The target is an integration host factor-like helix-two turn-helix domain-containing protein from Actinomycetes.

Target sequence, whose residues carry no prefix: MALPVLTPEQRAEALEKAGVARKARGELLAAVKAGELTVSDVLAKAETDEVAKKTKVSALVKALPGVGPVKAAQILEELSIAETRRIGGLGTNQRHALLGIIA

Starting antibody Fv, numbered sequentially along its heavy (H:) and light (L:) chains: VH: EVQLVQSGAEVKKPGASVKVSCKASGYTFTDYGYHWVRQAPGQGLEWIGGIVPRFGTAFYRRKFQGRVTMTADTSTSTVYMELSSLRSEDTAVYYCARSDLSSPFKLDYWGQGTLVTVSS VL: DVQVTQSPSSLSASVGDRVTITCRSSQSLSLSDGLNLLSWYLHKPGKAPQLLIYEGSNRASGVPDRFSGSGSGTDFTLTISSLQPEDFATYYCQQLHGFRTTFGQGTKVEIK

A model of the two together, with the target as the first chain:
Amino acid sequence: MALPVLTPEQRAEALEKAGVARKARGELLAAVKAGELTVSDVLAKAETDEVAKKTKVSALVKALPGVGPVKAAQILEELSIAETRRIGGLGTNQRHALLGIIA
Amino acid sequence: EVQLVQSGAEVKKPGASVKVSCKASGYTFTDYGYHWVRQAPGQGLEWIGGIVPRFGTAFYRRKFQGRVTMTADTSTSTVYMELSSLRSEDTAVYYCARSDLSSPFKLDYWGQGTLVTVSS
Amino acid sequence: DVQVTQSPSSLSASVGDRVTITCRSSQSLSLSDGLNLLSWYLHKPGKAPQLLIYEGSNRASGVPDRFSGSGSGTDFTLTISSLQPEDFATYYCQQLHGFRTTFGQGTKVEIK
């Protein structure tokens, strides 16, 4: 199947939906950084919330207090979680290991 | 033999700081996370925060944010908790405990506890 | 903030009795893969707490099989099938949601 050709109206609607998702993900990650949502909270939200499911694990880890890009990459390497892995794509062992970085 | 040995009792005045140590032995220090839990007289257990030395990450309960710092020294297999701006309600026994990084929900070994008394 | 409440606050029992303690949380502690973010501890005066049950139902190493944990979602139970003299203590549940954990207020089990 060839890639769909969007009408101007369809393109505008797609851009609006992408903007809404981007804003929601930003709010999710800001809540993590502020300590309002925990790793467990986000994992639970991802069971039904498409924004949480599609959020990269690397973005979640970087949102944790005191975790910058270098430390986040180190954590993901230790847990054998790819930089491109999304929360919804975590296996059971990876979910449990991710919870272990907090204690 | 797994052991967590804490520093001795402390008597402090309000406004001071206290730093409690917890030395680990009998296992690989960096395979575990470490938690601090306290019990004030007549009260239940209260979690303060935790540290994961392998990753250098520390997490604190919101009510202690800004007053607590947890650090680790891998060369001595020791974790520390420093609590500042002490108040009388901070009088408690302070425990360290470890958690397995692969099973973070079990605090399987605990230190003996450190009594911190805050009095004028 | 996830809050947990234990019931009862205290109870009196005799050696050999079956004892049940409940822990109720304000939010589900169960993940869809079956992981339960709850543990149980025993605490005696002058001693460090001792882990009994982790992940809702797994007995910690060295814990006698008279101790069992069950439940899911918001309701969890610790059961002692036949109370022994060494089991008179205060019991705590601990929710382990994210970076922040809280303990229940405790349940004191006293000799009758």

Every structure here is modeled, and every verdict on binding is a prediction from a modeled interface, not a measurement.

## Trial 1

In the starting design, H:Phe55 rests against Ile75, Glu78 and Ile101, H:Phe59 meets Ile102, and L:Arg100 hydrogen-bonds to the Gly35 backbone. Does H:Phe55→Ser + H:Phe59→Met + L:Arg100→His strengthen or weaken the complex?

It is predicted to weaken it, so the start remains the incumbent, the best design so far. No reliable pose emerges, though removing aromatic rings plausibly uncovers the target's isoleucines.

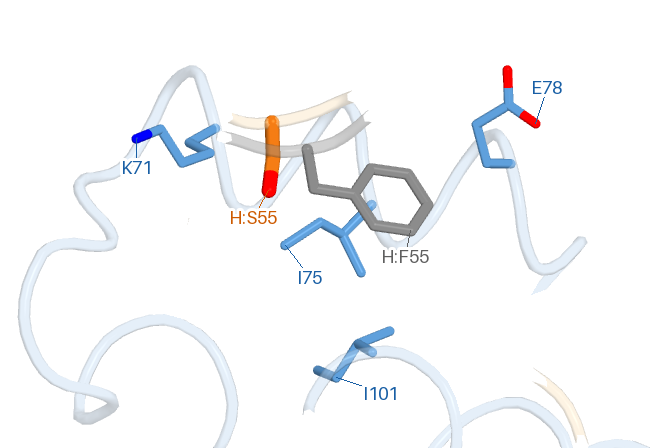
H:Phe55→Ser is overlaid on the incumbent's pose near Lys71, Ile75, Glu78 and Ile101, with the old side chain gray, the new orange and target residues blue. The close-ups each come from a single predicted structure, whose polar contacts are dashed; a bond that most other predictions lack is treated as absent in the text.

## Trial 2

H:Arg54 forms a salt bridge with Glu78, H:Leu101 grazes Gly100, and L:Arg100 bonds to Gly35. Is H:Arg54→His + H:Leu101→His + L:Arg100→Thr a gain-of-affinity combination?

No, it reduces predicted affinity, and the incumbent stays. The new contacts are uncertain, but neither arginine's replacement is likely to match its reach or charge.

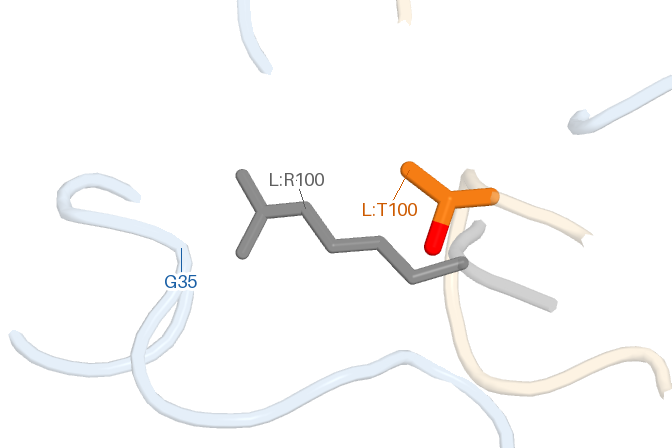
L:Arg100→Thr is shown beside Gly35.

## Trial 3

The H:Gly56 backbone hydrogen-bonds to Lys71. In CDR-L3, L:Leu96 brushes Ser40, while L:His97 lies against Ser40 and hydrogen-bonds to Asp41. Does binding survive H:Gly56→Asp + L:Leu96→Asn + L:His97→Arg intact?

Yes, and it is predicted to improve, making this the incumbent. H:Asp56 keeps the Lys71 bond, L:Asn96 still brushes Ser40, and the L:Arg97 backbone bonds to Ser40. Elsewhere, H:Thr57 and H:Ser99 lose hydrogen bonds to Ile101 and Ala103, and H:Pro104 leaves Gly100. These contacts do not explain the gain, though complementary charges near Lys71 and Asp41 might.

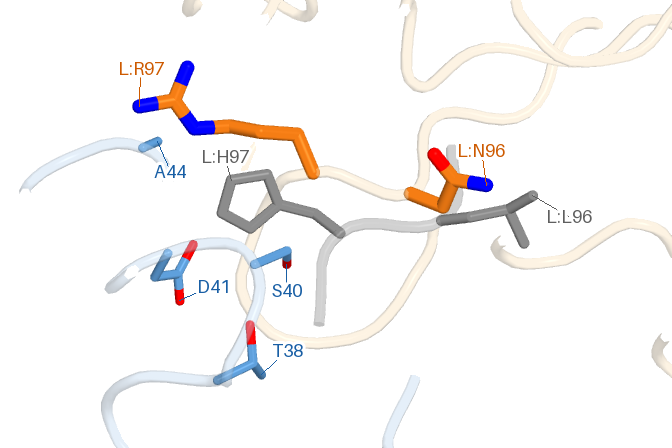
L:His97→Arg + L:Leu96→Asn appears with Thr38, Ser40, Asp41 and Ala44.

## Trial 4

H:Phe105 now leans on Ala103, L:Leu31 covers Ala44, and L:Arg97 bonds to Ser40. Does H:Phe105→Arg + L:Leu31→Asp + L:Arg97→Leu strengthen or weaken the complex?

It greatly weakens the modeled complex and is dropped. No dependable pose results; placing charges against small nonpolar alanines may be costly.

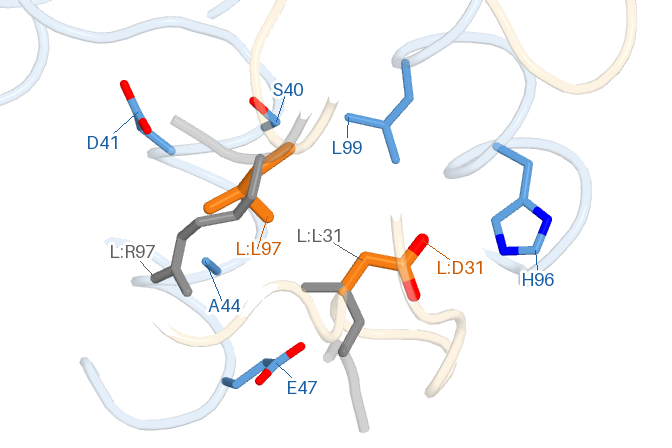
L:Arg97→Leu + L:Leu31→Asp is overlaid on the incumbent's pose near Ser40, Asp41, Ala44 and Glu47.

## Trial 5

H:Phe55 in CDR-H2 lies across Gln74, Ile75, Glu78 and Ile101, and L:Arg97 holds Ser40 through its backbone. Does H:Phe55→Lys + L:Arg97→Asn bring a gain in affinity?

No, predicted affinity falls sharply, and the variant cannot be placed reliably. Lysine might seem a good partner for Glu78, but it probably covers the isoleucines poorly.

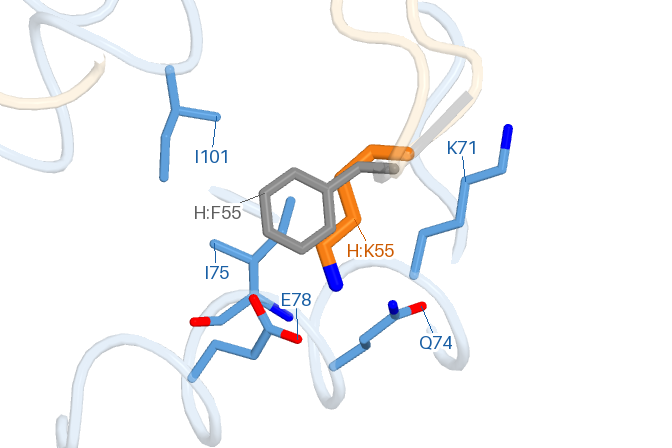
H:Phe55→Lys is overlaid on the incumbent's pose near Gln74, Ile75, Glu78 and Ile101.

## Trial 6

H:Phe59 contacts Ile102 and Ala103, and H:Leu101 rests on Gly100. L:Asp33 makes a salt bridge with Arg95 and a hydrogen bond to His96. Does binding survive H:Phe59→Val + H:Leu101→His + L:Asp33→Ser intact?

No, it is predicted to weaken severely. With the geometry unresolved, the lost charge pair and reduced nonpolar cover are both suspects.

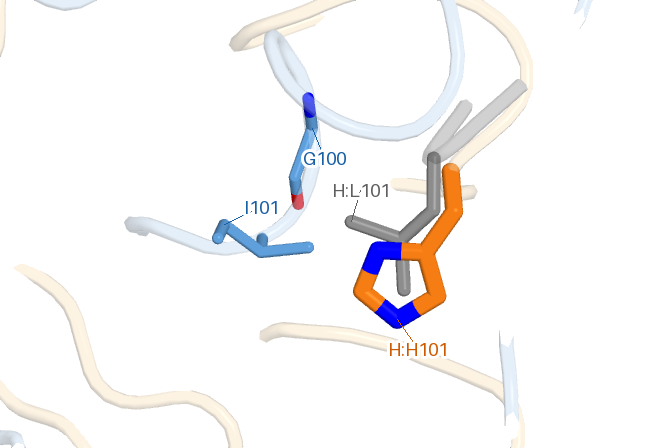
H:Leu101→His is shown with Gly100 and Ile101.

## Trial 7

H:Phe55 covers the patch around Ile75, H:Leu101 meets Gly100, and L:Phe99 sits against Gly35 and Thr38. Does H:Phe55→Asn + H:Leu101→Asn + L:Phe99→Ser strengthen or weaken the complex?

The computed complex is much weaker and has no trustworthy arrangement. Each mutation trades a hydrophobic side chain for a polar one, which probably gains less from burial.

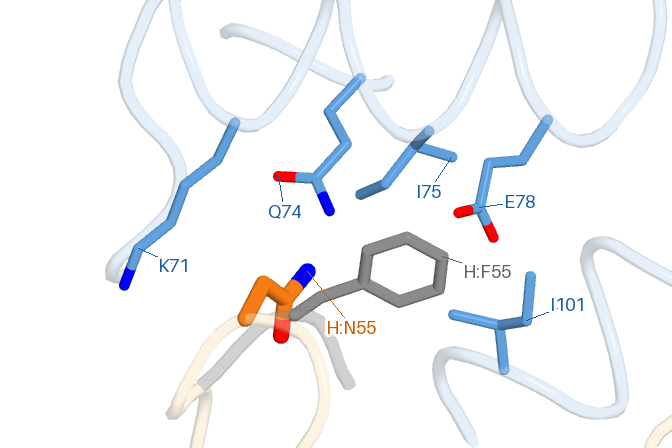
H:Phe55→Asn is overlaid on the incumbent's pose near Gln74, Ile75, Glu78 and Ile101.

## Trial 8

H:Leu101 and L:Leu31 cover Gly100 and Ala44, respectively, while L:Asn96 skims Ser40. Is H:Leu101→Gly + L:Leu31→Asp + L:Asn96→Ile a gain-of-affinity combination?

No, expected affinity drops steeply. The pose is uncertain, but glycine removes a side chain altogether, and aspartate may be repelled by nearby Glu47.

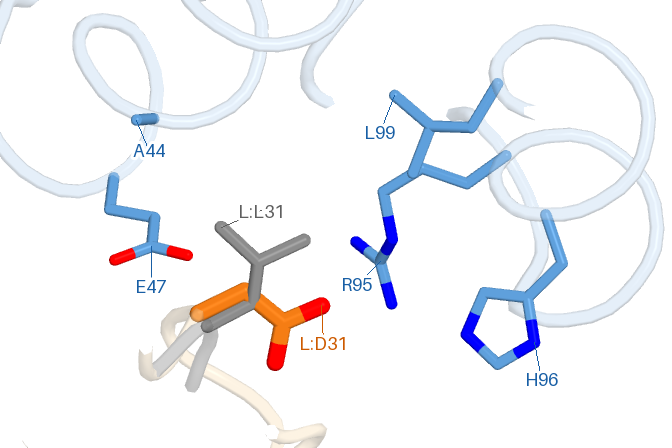
L:Leu31→Asp is overlaid on the incumbent's pose near Ala44, Glu47 and Arg95.

## Trial 9

In CDR-L3, L:Arg97 bonds to Ser40, and L:Phe99 contacts Gly35 and Thr38. Does binding survive L:Arg97→Asp + L:Phe99→Thr intact?

No, predicted binding is far weaker, with no credible pose. Reversing a charge near Asp41 could cause repulsion, although this trial cannot separate the two mutations.

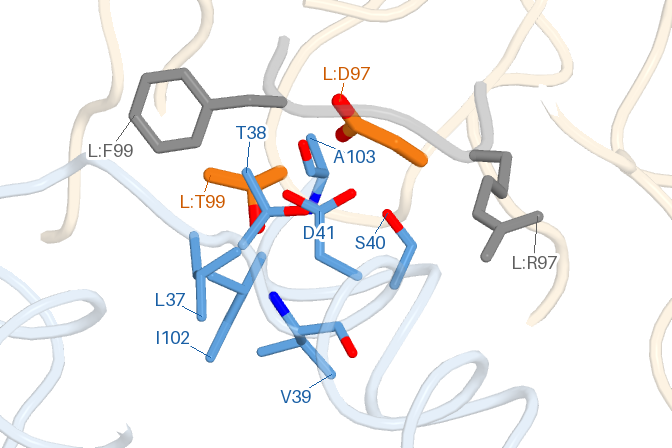
L:Arg97→Asp + L:Phe99→Thr is overlaid on the incumbent's pose near Thr38, Ser40, Asp41 and Ala103.

## Trial 10

H:Arg54 pairs with Glu78, H:Pro104 rests on Leu99, and L:Ser32 nestles against Glu47 with a backbone hydrogen bond. Does H:Arg54→Asn + H:Pro104→Glu + L:Ser32→Tyr strengthen or weaken the complex?

It is predicted to weaken it greatly, so the trial 3 design remains the incumbent. Without a settled pose the causes are conjecture: a lost salt bridge, a charge beside leucine, or crowding by tyrosine.

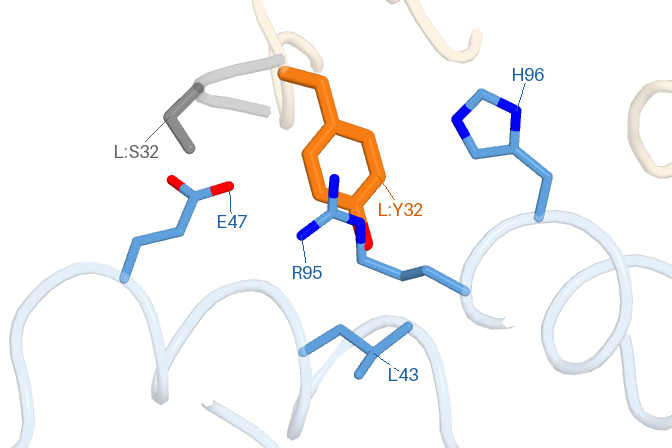
L:Ser32→Tyr is overlaid on the incumbent's pose near Leu43, Glu47, Arg95 and His96.

## Trial 11

H:Phe55 spans Gln74, Ile75, Glu78 and Ile101; H:Thr57 only grazes Gly66, Val67 and Lys71; and L:Phe99 meets Gly35 and Thr38. Is H:Phe55→Met + H:Thr57→Met + L:Phe99→Thr a gain-of-affinity combination?

Yes, predicted affinity improves greatly, and all three mutations carry forward. H:Met57 reaches Lys71, Ile75 and Ile102, H:Met55 retains Ile75 and Glu78, and L:Thr99 skims Thr38 and Ala103. H:Leu101 gains contact with Ile101 and L:Arg100 a salt bridge with Asp41, while L:Arg97 loses its Ser40 bond. Fuller nonpolar packing from H:57 may contribute, though no mutation is isolated.

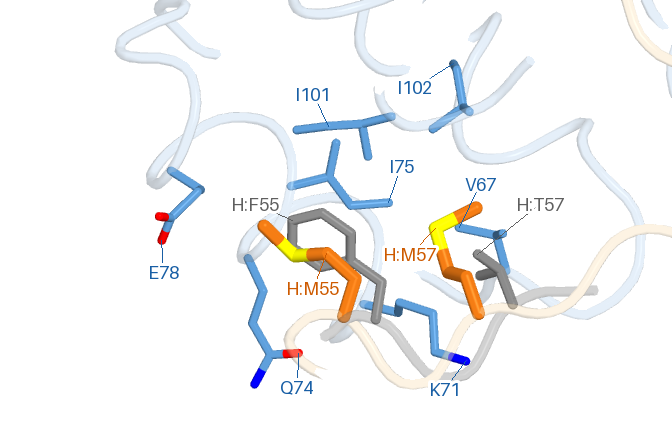
H:Phe55→Met + H:Thr57→Met appears with Lys71, Ile75, Glu78, Ile101 and Ile102.

## Trial 12

H:Met57 lies against Lys71, Ile75 and Ile102, while H:Ser102 in CDR-H3 just reaches His96 and Ala97. Does binding survive H:Met57→Leu + H:Ser102→Phe intact?

Yes, predicted binding is about the same, and the incumbent stays. H:Leu57 only brushes Val67, Ile101 and Ile102, but H:Phe102 settles on Ala97 and H:Met55 picks up Ile101. The gains and losses may cancel.

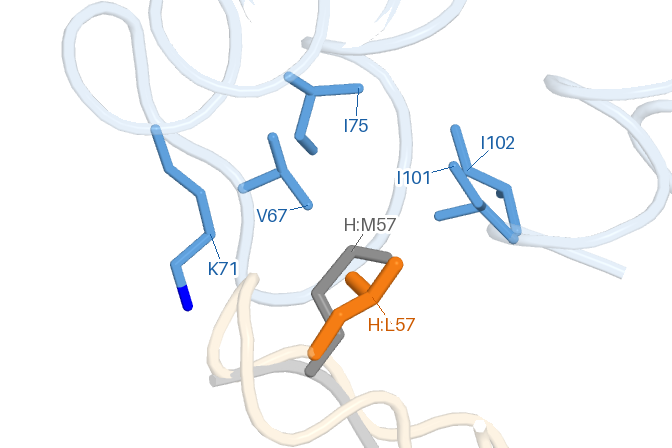
H:Met57→Leu is shown among Val67, Lys71, Ile75, Ile101 and Ile102.

## Trial 13

The H:Asp56 backbone bonds to Lys71, H:Ser99 has no consistent target contact, and H:Ser103 grazes His96 and Gly100. Does H:Asp56→Leu + H:Ser99→Gly + H:Ser103→Asp strengthen or weaken the complex?

It severely weakens the modeled complex, leaving the pose in doubt. The sparse original contacts explain little; altered loop shapes or lost negative charge near Lys71 could matter.

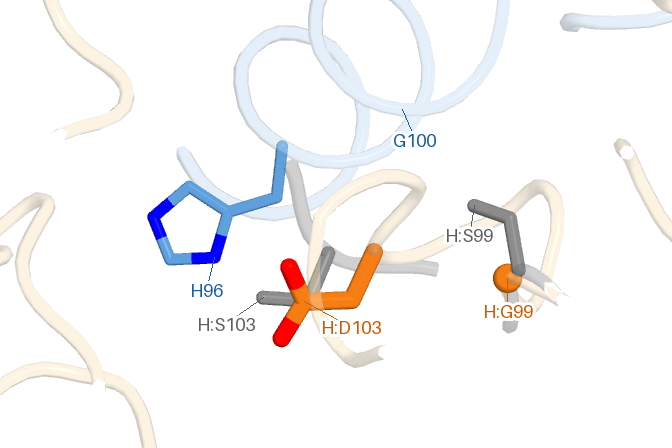
H:Ser103→Asp + H:Ser99→Gly is overlaid on the incumbent's pose near His96 and Gly100.

## Trial 14

H:Met55 touches Ile75 and Glu78, and H:Met57 touches Lys71, Ile75 and Ile102. Is H:Met55→Phe + H:Met57→Leu a gain-of-affinity pair?

Yes, computed affinity improves, and this becomes the incumbent. H:Phe55 again spans Gln74, Ile75, Glu78 and Ile101, while H:Leu57 rests on Lys71. The same leucine accompanies a neutral result in trial 12, which suggests that the broad ring helps, although that trial also changes H:102.

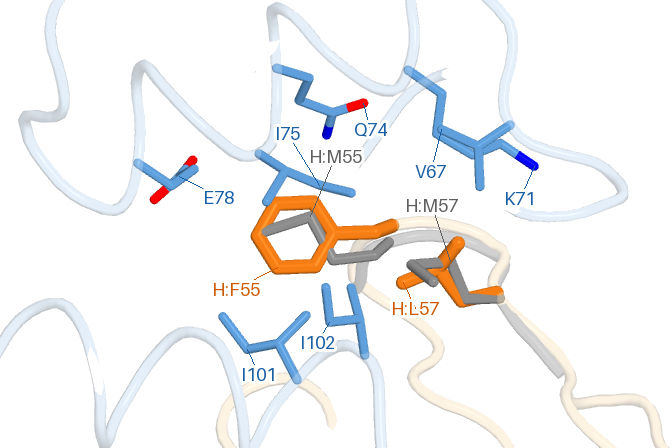
H:Met55→Phe + H:Met57→Leu appears with Lys71, Gln74, Ile75, Glu78 and Ile101.

## Trial 15

H:Pro104 sits on Leu99, L:Arg97 now forms a salt bridge with Asp41, and L:Thr99 skims Thr38 and Ala103. Does binding survive H:Pro104→Gly + L:Arg97→Ser + L:Thr99→Gly intact?

No, it is predicted to weaken sharply. H:Gly104 merely grazes Gly100. Backbone hydrogen bonds appear from L:Ser97 to Thr38, L:Gly99 to Ala103 and H:Phe55 to Lys71. However, L:Ser32 loses its backbone bond to Glu47, L:Asp33 its packing against Arg95, and L:Arg100 its bond to Glu36. The new bonds probably cannot offset these losses, the missing salt bridge and more flexible loops.

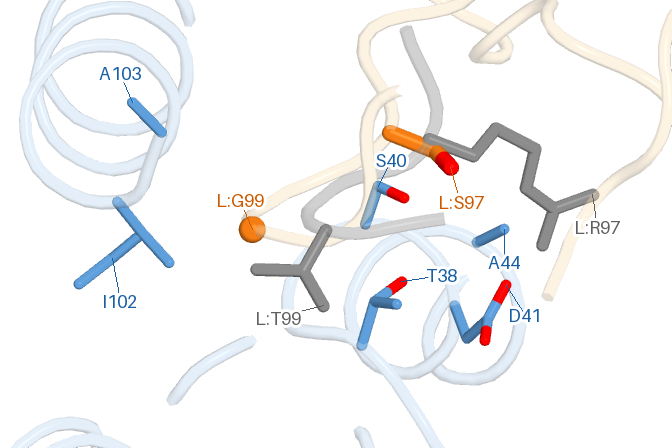
L:Arg97→Ser + L:Thr99→Gly is shown with Thr38, Ser40, Asp41 and Ala103.

## Trial 16

H:Phe105 contacts Ala103, L:Leu35 contacts His96, and L:Arg97 pairs with Asp41. Does H:Phe105→Ile + L:Leu35→Ile + L:Arg97→Ser strengthen or weaken the complex?

It weakens the predicted complex. Both isoleucines keep the old contacts, and the L:Ser97 backbone bonds to Thr38 and Ser40. H:Phe55 gains a backbone bond to Lys71 and H:Pro104 reaches His96, but L:Arg100 releases Glu36 and L:Asp33 no longer packs against Arg95. Losing the Asp41 salt bridge is again a plausible cost.

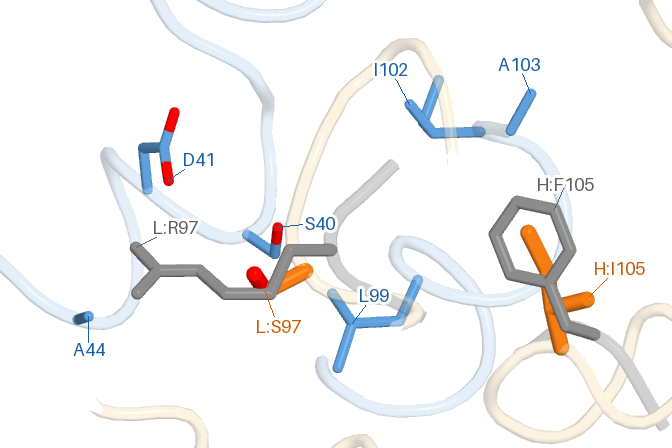
L:Arg97→Ser + H:Phe105→Ile appears with Ser40, Asp41, Leu99 and Ala103.

## Trial 17

L:Leu37 lightly touches Ser40 and Leu99, while L:Arg100 hydrogen-bonds to the backbone of Gly35 and Glu36. Does L:Leu37→Asp + L:Arg100→Asn bring a gain in affinity?

No, expected affinity is far lower, and no convincing pose emerges. Asparagine may be too short to reach that target loop, and aspartate may resist burial near Leu99.

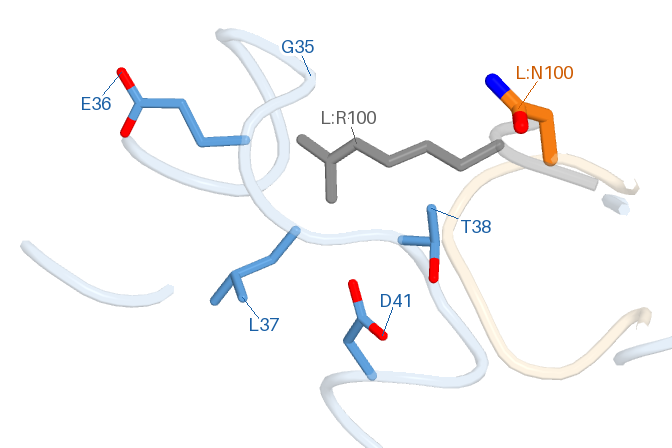
L:Arg100→Asn is overlaid on the incumbent's pose near Gly35, Glu36 and Asp41.

## Trial 18

H:Arg54 pairs with Glu78 and bonds through its backbone to Gln74, H:Phe55 covers the Ile75 patch, and H:Leu101 meets Ile101. Does binding survive H:Arg54→Thr + H:Phe55→Trp + H:Leu101→Ala intact?

No, modeled binding is much weaker, and the incumbent stays. The contacts are unresolved, but threonine cannot form the salt bridge, alanine offers less surface, and tryptophan may be too bulky.

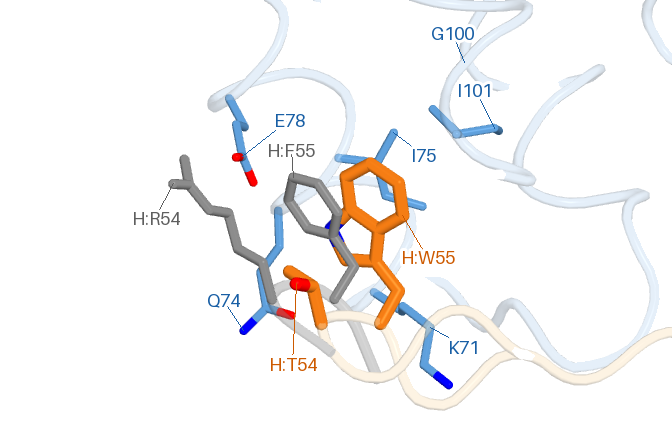
H:Phe55→Trp + H:Arg54→Thr is shown with Gln74, Ile75, Glu78 and Ile101.

## The design and its target

The best design overall comes from trial 14 and is predicted to bind far better than the start. It carries H:Gly56→Asp + H:Thr57→Leu + L:Leu96→Asn + L:His97→Arg + L:Phe99→Thr.

Its sequence: VH: EVQLVQSGAEVKKPGASVKVSCKASGYTFTDYGYHWVRQAPGQGLEWIGGIVPRFDLAFYRRKFQGRVTMTADTSTSTVYMELSSLRSEDTAVYYCARSDLSSPFKLDYWGQGTLVTVSS VL: DVQVTQSPSSLSASVGDRVTITCRSSQSLSLSDGLNLLSWYLHKPGKAPQLLIYEGSNRASGVPDRFSGSGSGTDFTLTISSLQPEDFATYYCQQNRGTRTTFGQGTKVEIK

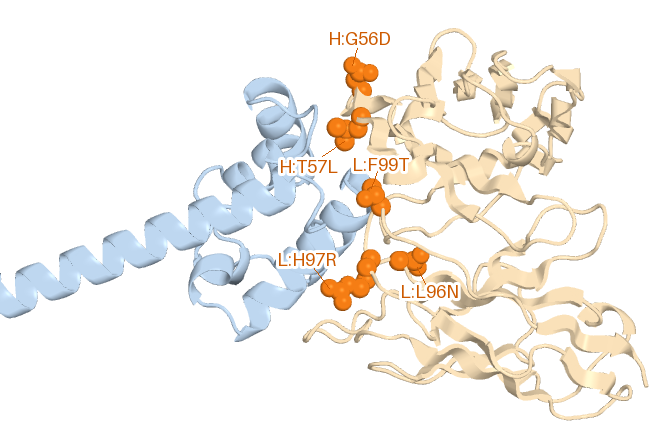
The whole final complex shows the target in pale blue and the binder in pale orange, with side chains that differ from the start as orange spheres.

What does this target want from a binder? Every trial combines mutations, so preferences at single positions are inferences.

The predictions favor nonpolar cover for the target's helices. That means phenylalanine at H:55 over Ile75 and Ile101, with methionine workable, and leucine or methionine at H:57 near Lys71. H:Phe59, H:Leu101, H:Pro104 and H:Phe105 cover the stretch from Leu99 to Ala103, while L:Leu31 and L:Leu35 meet Ala44 and His96. L:99 need not be aromatic.

Around this packing, they favor complementary charges: H:Arg54 with Glu78, L:Arg97 with Asp41, L:Asp33 with Arg95, and possibly H:Asp56 near Lys71. Small L:Ser32 hydrogen-bonds to Glu47, and the long side chains of L:Arg100 and framework residue H:Arg62 reach the target backbone around Gly35.

The predictions disfavor combinations that put polar or charged residues on the nonpolar contacts, shorten the interface arginines, or introduce glycine into CDR-H3 and CDR-L3, even when new backbone hydrogen bonds appear in exchange.